# A minibinder helix on the surface of CutF

The surface this binder covers on CutF, a copper homeostasis protein from Pasteurellaceae, is a stretch of strands bordered by loops, with a hydrophobic patch among aromatic and charged side chains. The 66-residue binder lays its second helix across it. All structures and binding effects here are computed, and only experiment could confirm them.

Target sequence: MKKLMVISIATLLSACSMTANNVAGTYQGTLPCSDCDKIEAKLVLKSDKSYIYETTYFQNKQPNEYLEKGQFEWDAKKEDVIVLDEHAGNRKFKIRDNYVEMCDQDGNVAKTGLNYKLKKVQVKK

Starting binder: SPEDEAALRQFKEDFLQWLRDLLRQAKADGASAEERKRLSTEAWIMYMLQEQHLKLRLKQRREAAQ

Here is the predicted structure of the unmutated complex.
């Protein structure tokens, strides 16, 4: 067997595993809401590719809380984008070192003044 | 449910009509292709937020009717 093919297979498997482990964590932020005051969001990503997505919609200072759970996958075309399954409406997030950012179906992020970022929560010891 | 699916489909169709008109007007007003792409990107992100909220409200309303 050719040596290049063996090296390629091993490298691909390691990259996928490390990428999933690197995104695991809790991400929080305030998202814009056109039909309410604000959305407080918390996204937990786990290394087994499960997620927990908690959102609180505030209207007239009254909270409505929602919980969505499921599996995420990496986007087929964009290596730095994850897709939550249909339980969270197939939401796409672009992965950064210290935050995730909602993006469109092509992986593009907004470059305007509204916030679509959820910041990674630091783990304390 | 079939009713929820129809409401979500109608919401998407209304959004697509609105977006087409927005981008047509922006082009007529002299917006560059890059500016129109930025408008489209944010519109789709906001659509996804609004769609999720509609879905959650429909589910909540159905549960309250039990």
């Amino acid at each position: 067997m050719k040596k290049l093919m063996v090296i390629s297979i091993a490298t691909l498997l390691s990259a996928c595993s490390m990428t999933a482990n690197n995104v695991a964590g809790t991400y929080q932020g305030t998202l814009p809401c056109s039909d309410c005051d604000k959305i407080e969001a918390k996204l937990v990503l786990k290394s087994d590719k499960s997620y927990i997505y908690e959102t609180t919609y505030f209207q007239n200072k009254q909270p409505n809380e929602y919980l969505e759970k499921g599996q995420f996958e990496w986007d087929a075309k964009k290596e730095d984008v994850i897709v939550l399954d249909e339980h969270a409406g197939n939401r796409k997030f672009k992965i950064r070192d210290n935050y995730v950012e909602m993006c469109d179906q092509d992986g593009n992020v907004a470059k305007t003044g509204l916030n679509y970022k959820l910041k990674k929560v630091q783990v304390k010891k | 449910s079939p009713e929820d699916e129809a409401a979500l489909r109608q919401f998407k169709e209304d959004f697509l009509q609105w977006l087409r008109d927005l981008l047509r007007q922006a082009k007529a007003d002299g917006a560059s292709a890059e500016e129109r792409k930025r408008l489209s990107t944010e519109a789709w992100i906001m659509y996804m937020l609004q769609e999720q909220h509609l879905k959650l409200r429909l589910k909540q309303r159905r549960e309250a009717a039990q």

Each design makes swaps in the parent sequence, the best binder so far, and is compared with it.

## The Ser34 loop and the hydrophobic patch

With M46R, predicted binding improves. The binder's Met46 rests against target Pro32, whereas arginine hydrogen-bonds to target Ser34, which loses its bond to binder Gln50. A long side chain with a polar tip plausibly suits this loop. Binder Leu49 also gains contact with target Ile39, and M46R enters the parent sequence.

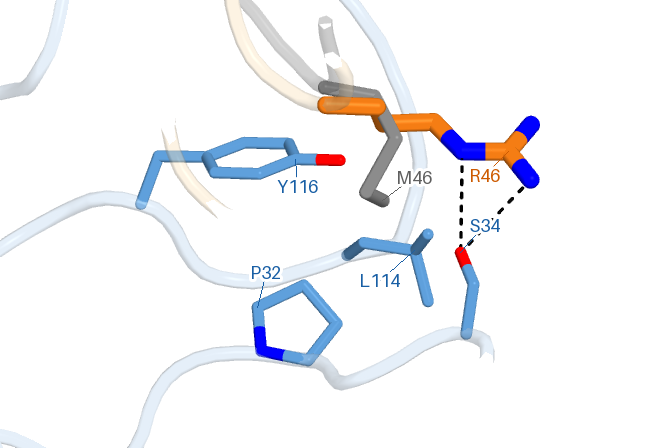
M46R beside target Pro32, Ser34 and Tyr116, with the old side chain gray, the new one orange and target residues blue. The close-ups each come from a single predicted structure, whose polar contacts are dashed; a bond that most other predictions lack is treated as absent in the text.

Once R46Y+L49Y is introduced, the predicted interaction weakens sharply, and the binder has no reliable placement. In the parent, Arg46 bonds to target Ser34 and Leu49 nestles against target Leu31, Ile39, Met102 and Tyr116. A hydroxyl may be unwelcome in that greasy patch, but either tyrosine could be responsible. Both are dropped.

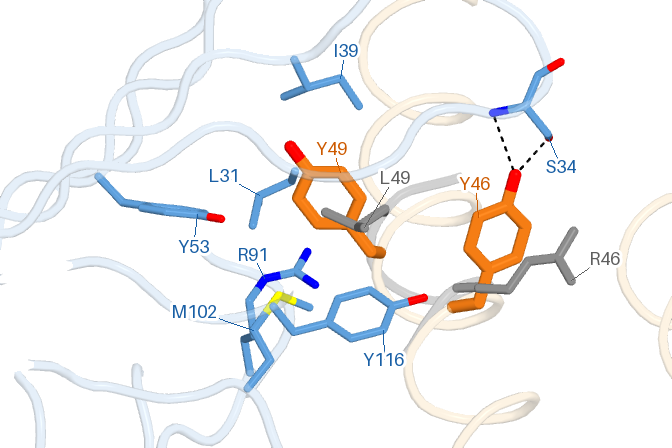
R46Y+L49Y near target Leu31, Ser34, Ile39 and Met102.

For M48F+L49F, the predicted change in binding is negligible. The binder's Phe48 meets target Arg91 as methionine does, and Phe49 covers the same hydrophobic residues as leucine, though a backbone hydrogen bond to target Tyr57 disappears. The patch evidently has room for a nonpolar ring. The parent stays.

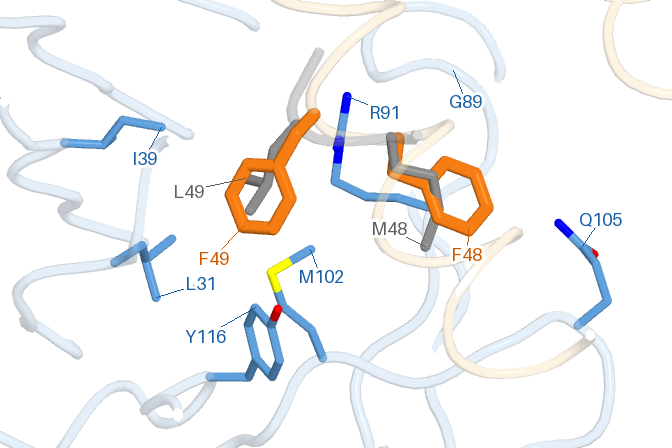
M48F+L49F with target Leu31, Ile39, Arg91 and Met102.

## From the strands to the outer loops

The R38E+Q52N variant should bind more tightly than the parent, according to the prediction. The binder's Arg38 has no lasting partner, while glutamate forms a salt bridge with target Lys111. Shortening binder Gln52 to asparagine trades hydrogen bonds with target Thr55 and Tyr57 for one with Arg91, keeping the bond to Glu68. Either change could supply the gain, and both are carried forward.

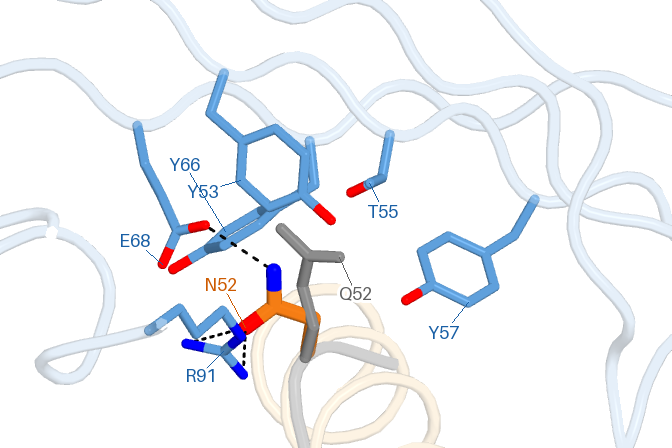
Q52N among target Thr55, Tyr57, Tyr66, Glu68 and Arg91.

If L56A is introduced, binding is expected to stay about the same. The binder's Leu56 lies across target Tyr57, Asn64, Glu65 and Tyr66. Alanine keeps only Tyr66 as a packing partner but has a backbone hydrogen bond to Asn64, which may offset the loss. Leucine remains.

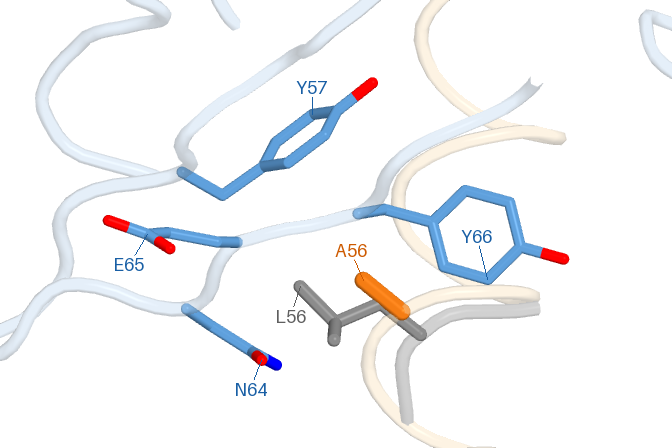
L56A beside target Tyr57, Asn64, Glu65 and Tyr66.

K37V+I45V comes out as neutral for predicted affinity. Binder position 37 only grazes target Asn108, as lysine or valine. Val45 reaches target Met102, Cys103 and Tyr116 just as isoleucine does, so the missing carbon seems dispensable. Neither swap is kept.

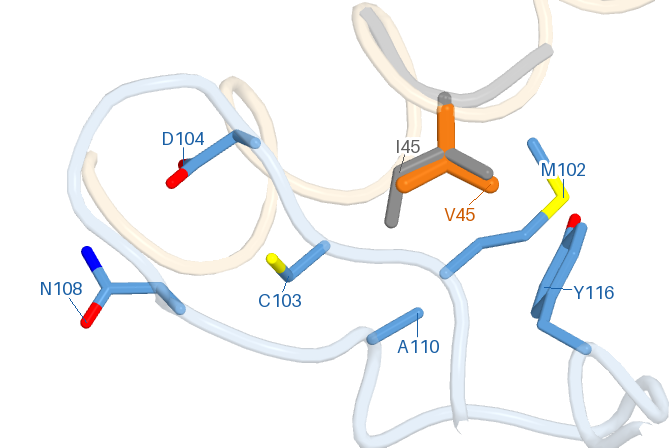
I45V against target Met102, Cys103 and Tyr116.

As for L56V, predicted binding suffers. The binder's valine still touches target Tyr57, Asn64 and Tyr66 but misses Glu65, and binder Arg46 loses its bond to target Ser34. Since alanine is tolerated, lost bulk is a poor explanation. Branching next to the backbone, which helices accommodate less well, is a likelier one. The parent is unchanged.

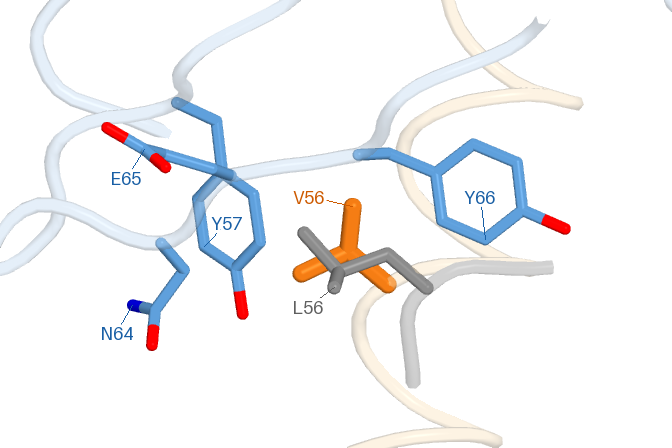
L56V with target Tyr57, Asn64, Glu65 and Tyr66.

## Around Arg91 and Asn108

Once K37H+M48A is introduced, the modelled interaction strengthens. The binder's His37 is as marginal to target Asn108 as lysine, and Ala48 preserves both the packing and the backbone hydrogen bond with target Arg91. Nearby, binder Trp44 gains contact with target Gln105, and binder Ile45 with target Asp104. A smaller residue 48 may let the helix settle, although neither swap is tested alone. Both join the parent sequence.

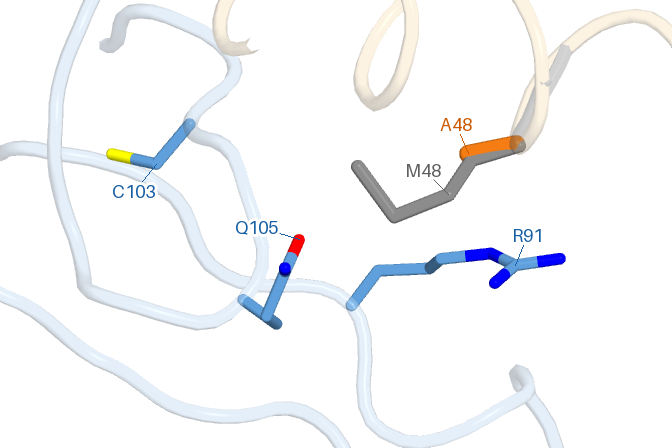
M48A near target Arg91, Cys103 and Gln105.

For H37F+K55R, the prediction is a decrease in binding. The binder's Phe37 now rests on target Asn108. Arg55 gives up lysine's contact with target Tyr66 for a salt bridge with Glu68 and a hydrogen bond to the His87 backbone. Meanwhile binder Asn52 loses its bonds to target Glu68 and Arg91, so the new contacts may displace more useful ones. The pair is set aside.

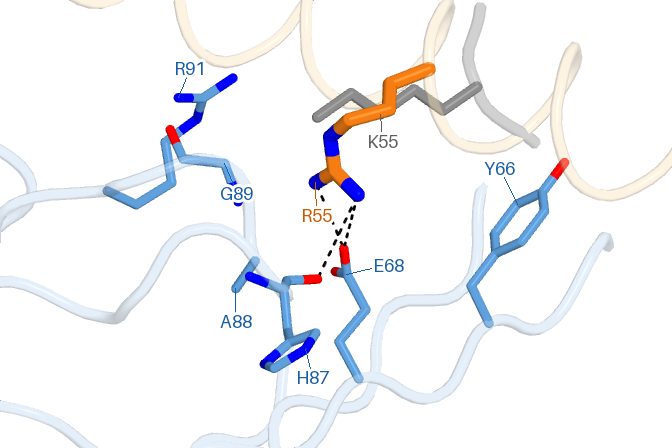
K55R among target Tyr66, Glu68, His87 and Arg91.

## The middle of the contact helix

The R46W+H53R variant is expected to bind less tightly than the parent. The binder's Arg46 packs against target Pro32 and hydrogen-bonds to Ser34 and Tyr116, while tryptophan merely brushes Ser34. Binder Arg53 keeps histidine's contacts with target Asp35 and Tyr57, adding a salt bridge to Asp35 and a hydrogen bond to Gln59. The losses at 46 probably outweigh these additions, and the parent stands.

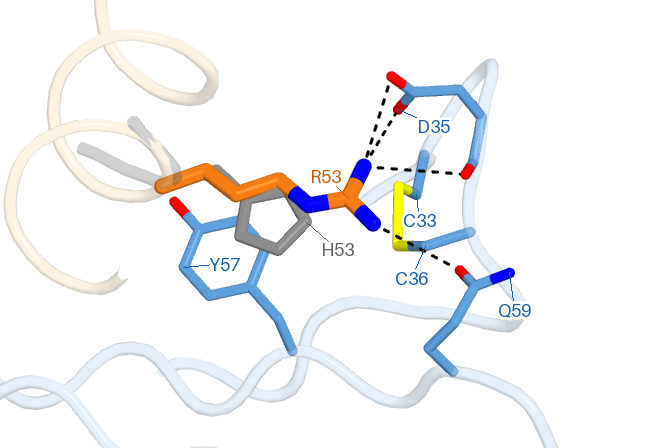
H53R beside target Asp35, Tyr57 and Gln59.

If R46M+A48G is introduced, predicted binding weakens greatly. The binder's Met46 touches target Pro32, Ser34 and Tyr116 without arginine's hydrogen bonds, undoing the first design's swap. Gly48 keeps the backbone bond to target Arg91 but no longer packs against it, and glycine tends to loosen helices. Both swaps may contribute, and neither is retained.

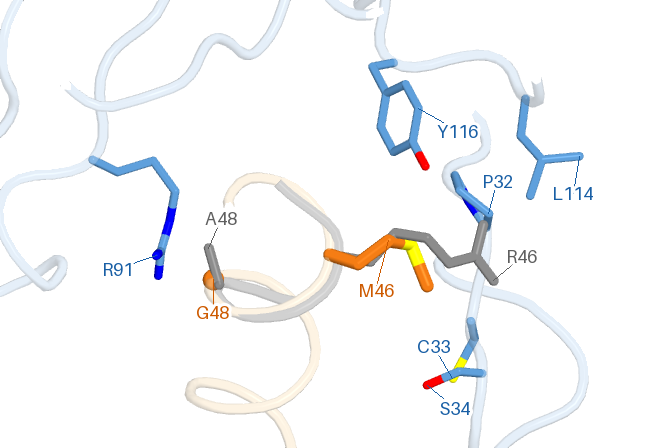
R46M+A48G with target Pro32, Ser34, Arg91 and Tyr116.

L49G+R57K is predicted to reduce affinity severely, leaving no dependable model of the complex. Glycine removes the binder side chain that covers target Leu31, Ile39 and Met102. Lysine preserves the charge that binder Arg57 offers target Asp35, which makes the emptied hydrophobic patch the stronger suspect. The parent is kept.

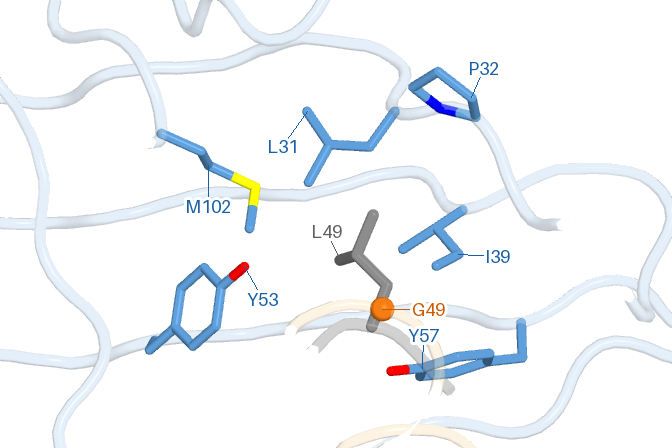
L49G at target Leu31, Ile39 and Met102.

## The Tyr66 strand and the charged margins

In the case of L56I, predicted binding declines. Like valine, the binder's isoleucine contacts target Tyr57, Asn64 and Tyr66 but not Glu65. It is the same size as leucine, which supports the inference that branching near the backbone is the problem. Leu56 stays.

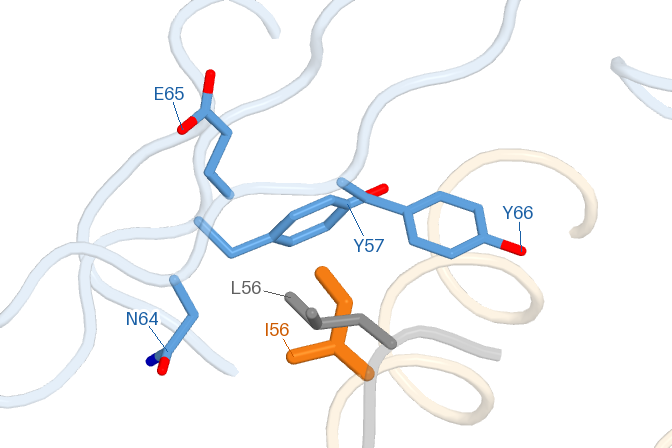
L56I against target Tyr57, Asn64, Glu65 and Tyr66.

Once N52Y+K55Q is introduced, the computed interaction becomes far weaker. The binder's Tyr52 lies against target Tyr53, Ala88 and Gly89, forfeiting asparagine's hydrogen bonds to Glu68 and Arg91. Gln55 leaves target Tyr66 and scarcely reaches Gly89. A ring seems a poor substitute for a small amide between charged partners, though the two effects cannot be separated. Both swaps are discarded.

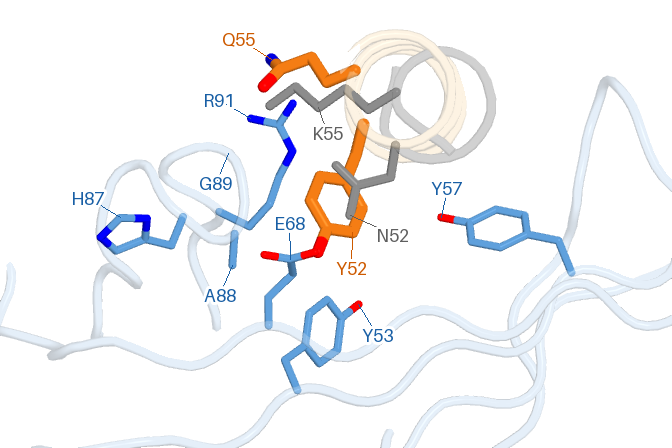
N52Y+K55Q near target Tyr53, Glu68, Gly89 and Arg91.

For L49M+K55V, predicted binding falls. The binder's Met49 keeps target Leu31 and Met102 and reaches Tyr116, but loses Ile39 and the backbone bond to Tyr57. Val55 finds no stable partner, and binder Ala48 lets go of target Arg91. Either swap could account for the decline, and the parent carries on.

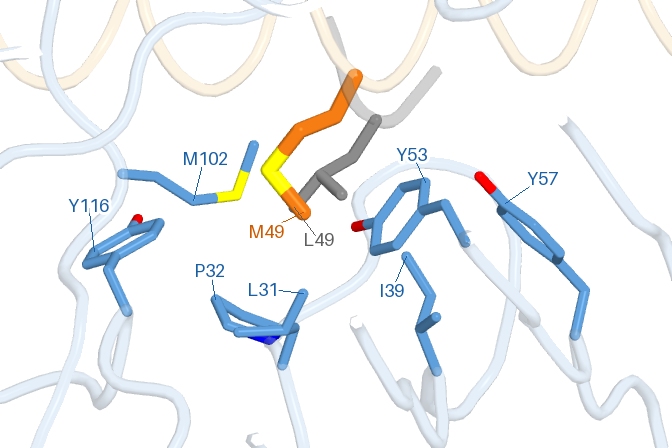
L49M among target Leu31, Ile39, Met102 and Tyr116.

The E38D+R57K variant is predicted to bind about as well as the parent. The binder's Asp38 forms a salt bridge with target Lys111, which Glu38 simply rests against in this parent, and Lys57 maintains the bridge to target Asp35. Charge seems to matter more than exact shape at both sites. This result also points to glycine as the cause of the L49G+R57K loss. Neither swap is adopted.

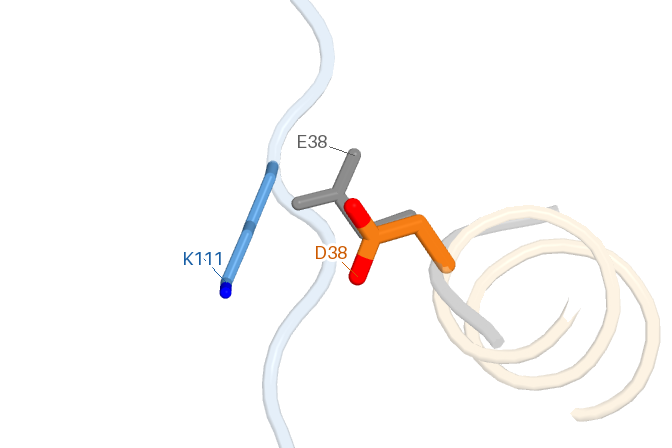
E38D beside target Lys111.

## What CutF wants from a binder

The best design carries K37H+R38E+M46R+M48A+Q52N. It has a confidently modelled interface and is predicted to bind far better than the starting binder.

Final binder: SPEDEAALRQFKEDFLQWLRDLLRQAKADGASAEERHELSTEAWIRYALQENHLKLRLKQRREAAQ

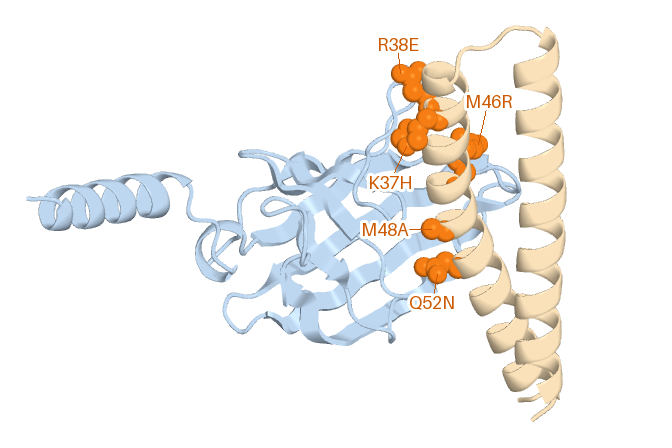
The final complex, with the target pale blue, the binder pale orange and side chains that differ from the start as orange spheres.

The predictions favor a hydrophobic center on the binder helix: leucine at 49 over target Leu31, Ile39 and Met102, with phenylalanine tolerated, and isoleucine or valine at 45. Arginine at 46, bonding to target Ser34 and Tyr116, is the only improvement traced to a single swap. Alanine at 48 and asparagine at 52, both facing target Arg91, come from favorable pairs.

Toward the edges, the models favor an acid at binder position 38 for target Lys111, a base at 57 for target Asp35, and leucine or alanine at 56. Lys55 is worth keeping, since every pair that replaces it fares worse. Binder Thr41 and Glu42, which hydrogen-bond to target Asp104, Thr112 and Tyr116, are never varied.

The predictions argue against valine or isoleucine at binder position 56 and glycine at 49. On the less certain evidence of paired swaps, they also disfavor glycine at 48, tyrosine or methionine at 49, and large aromatic side chains at 46 or 52.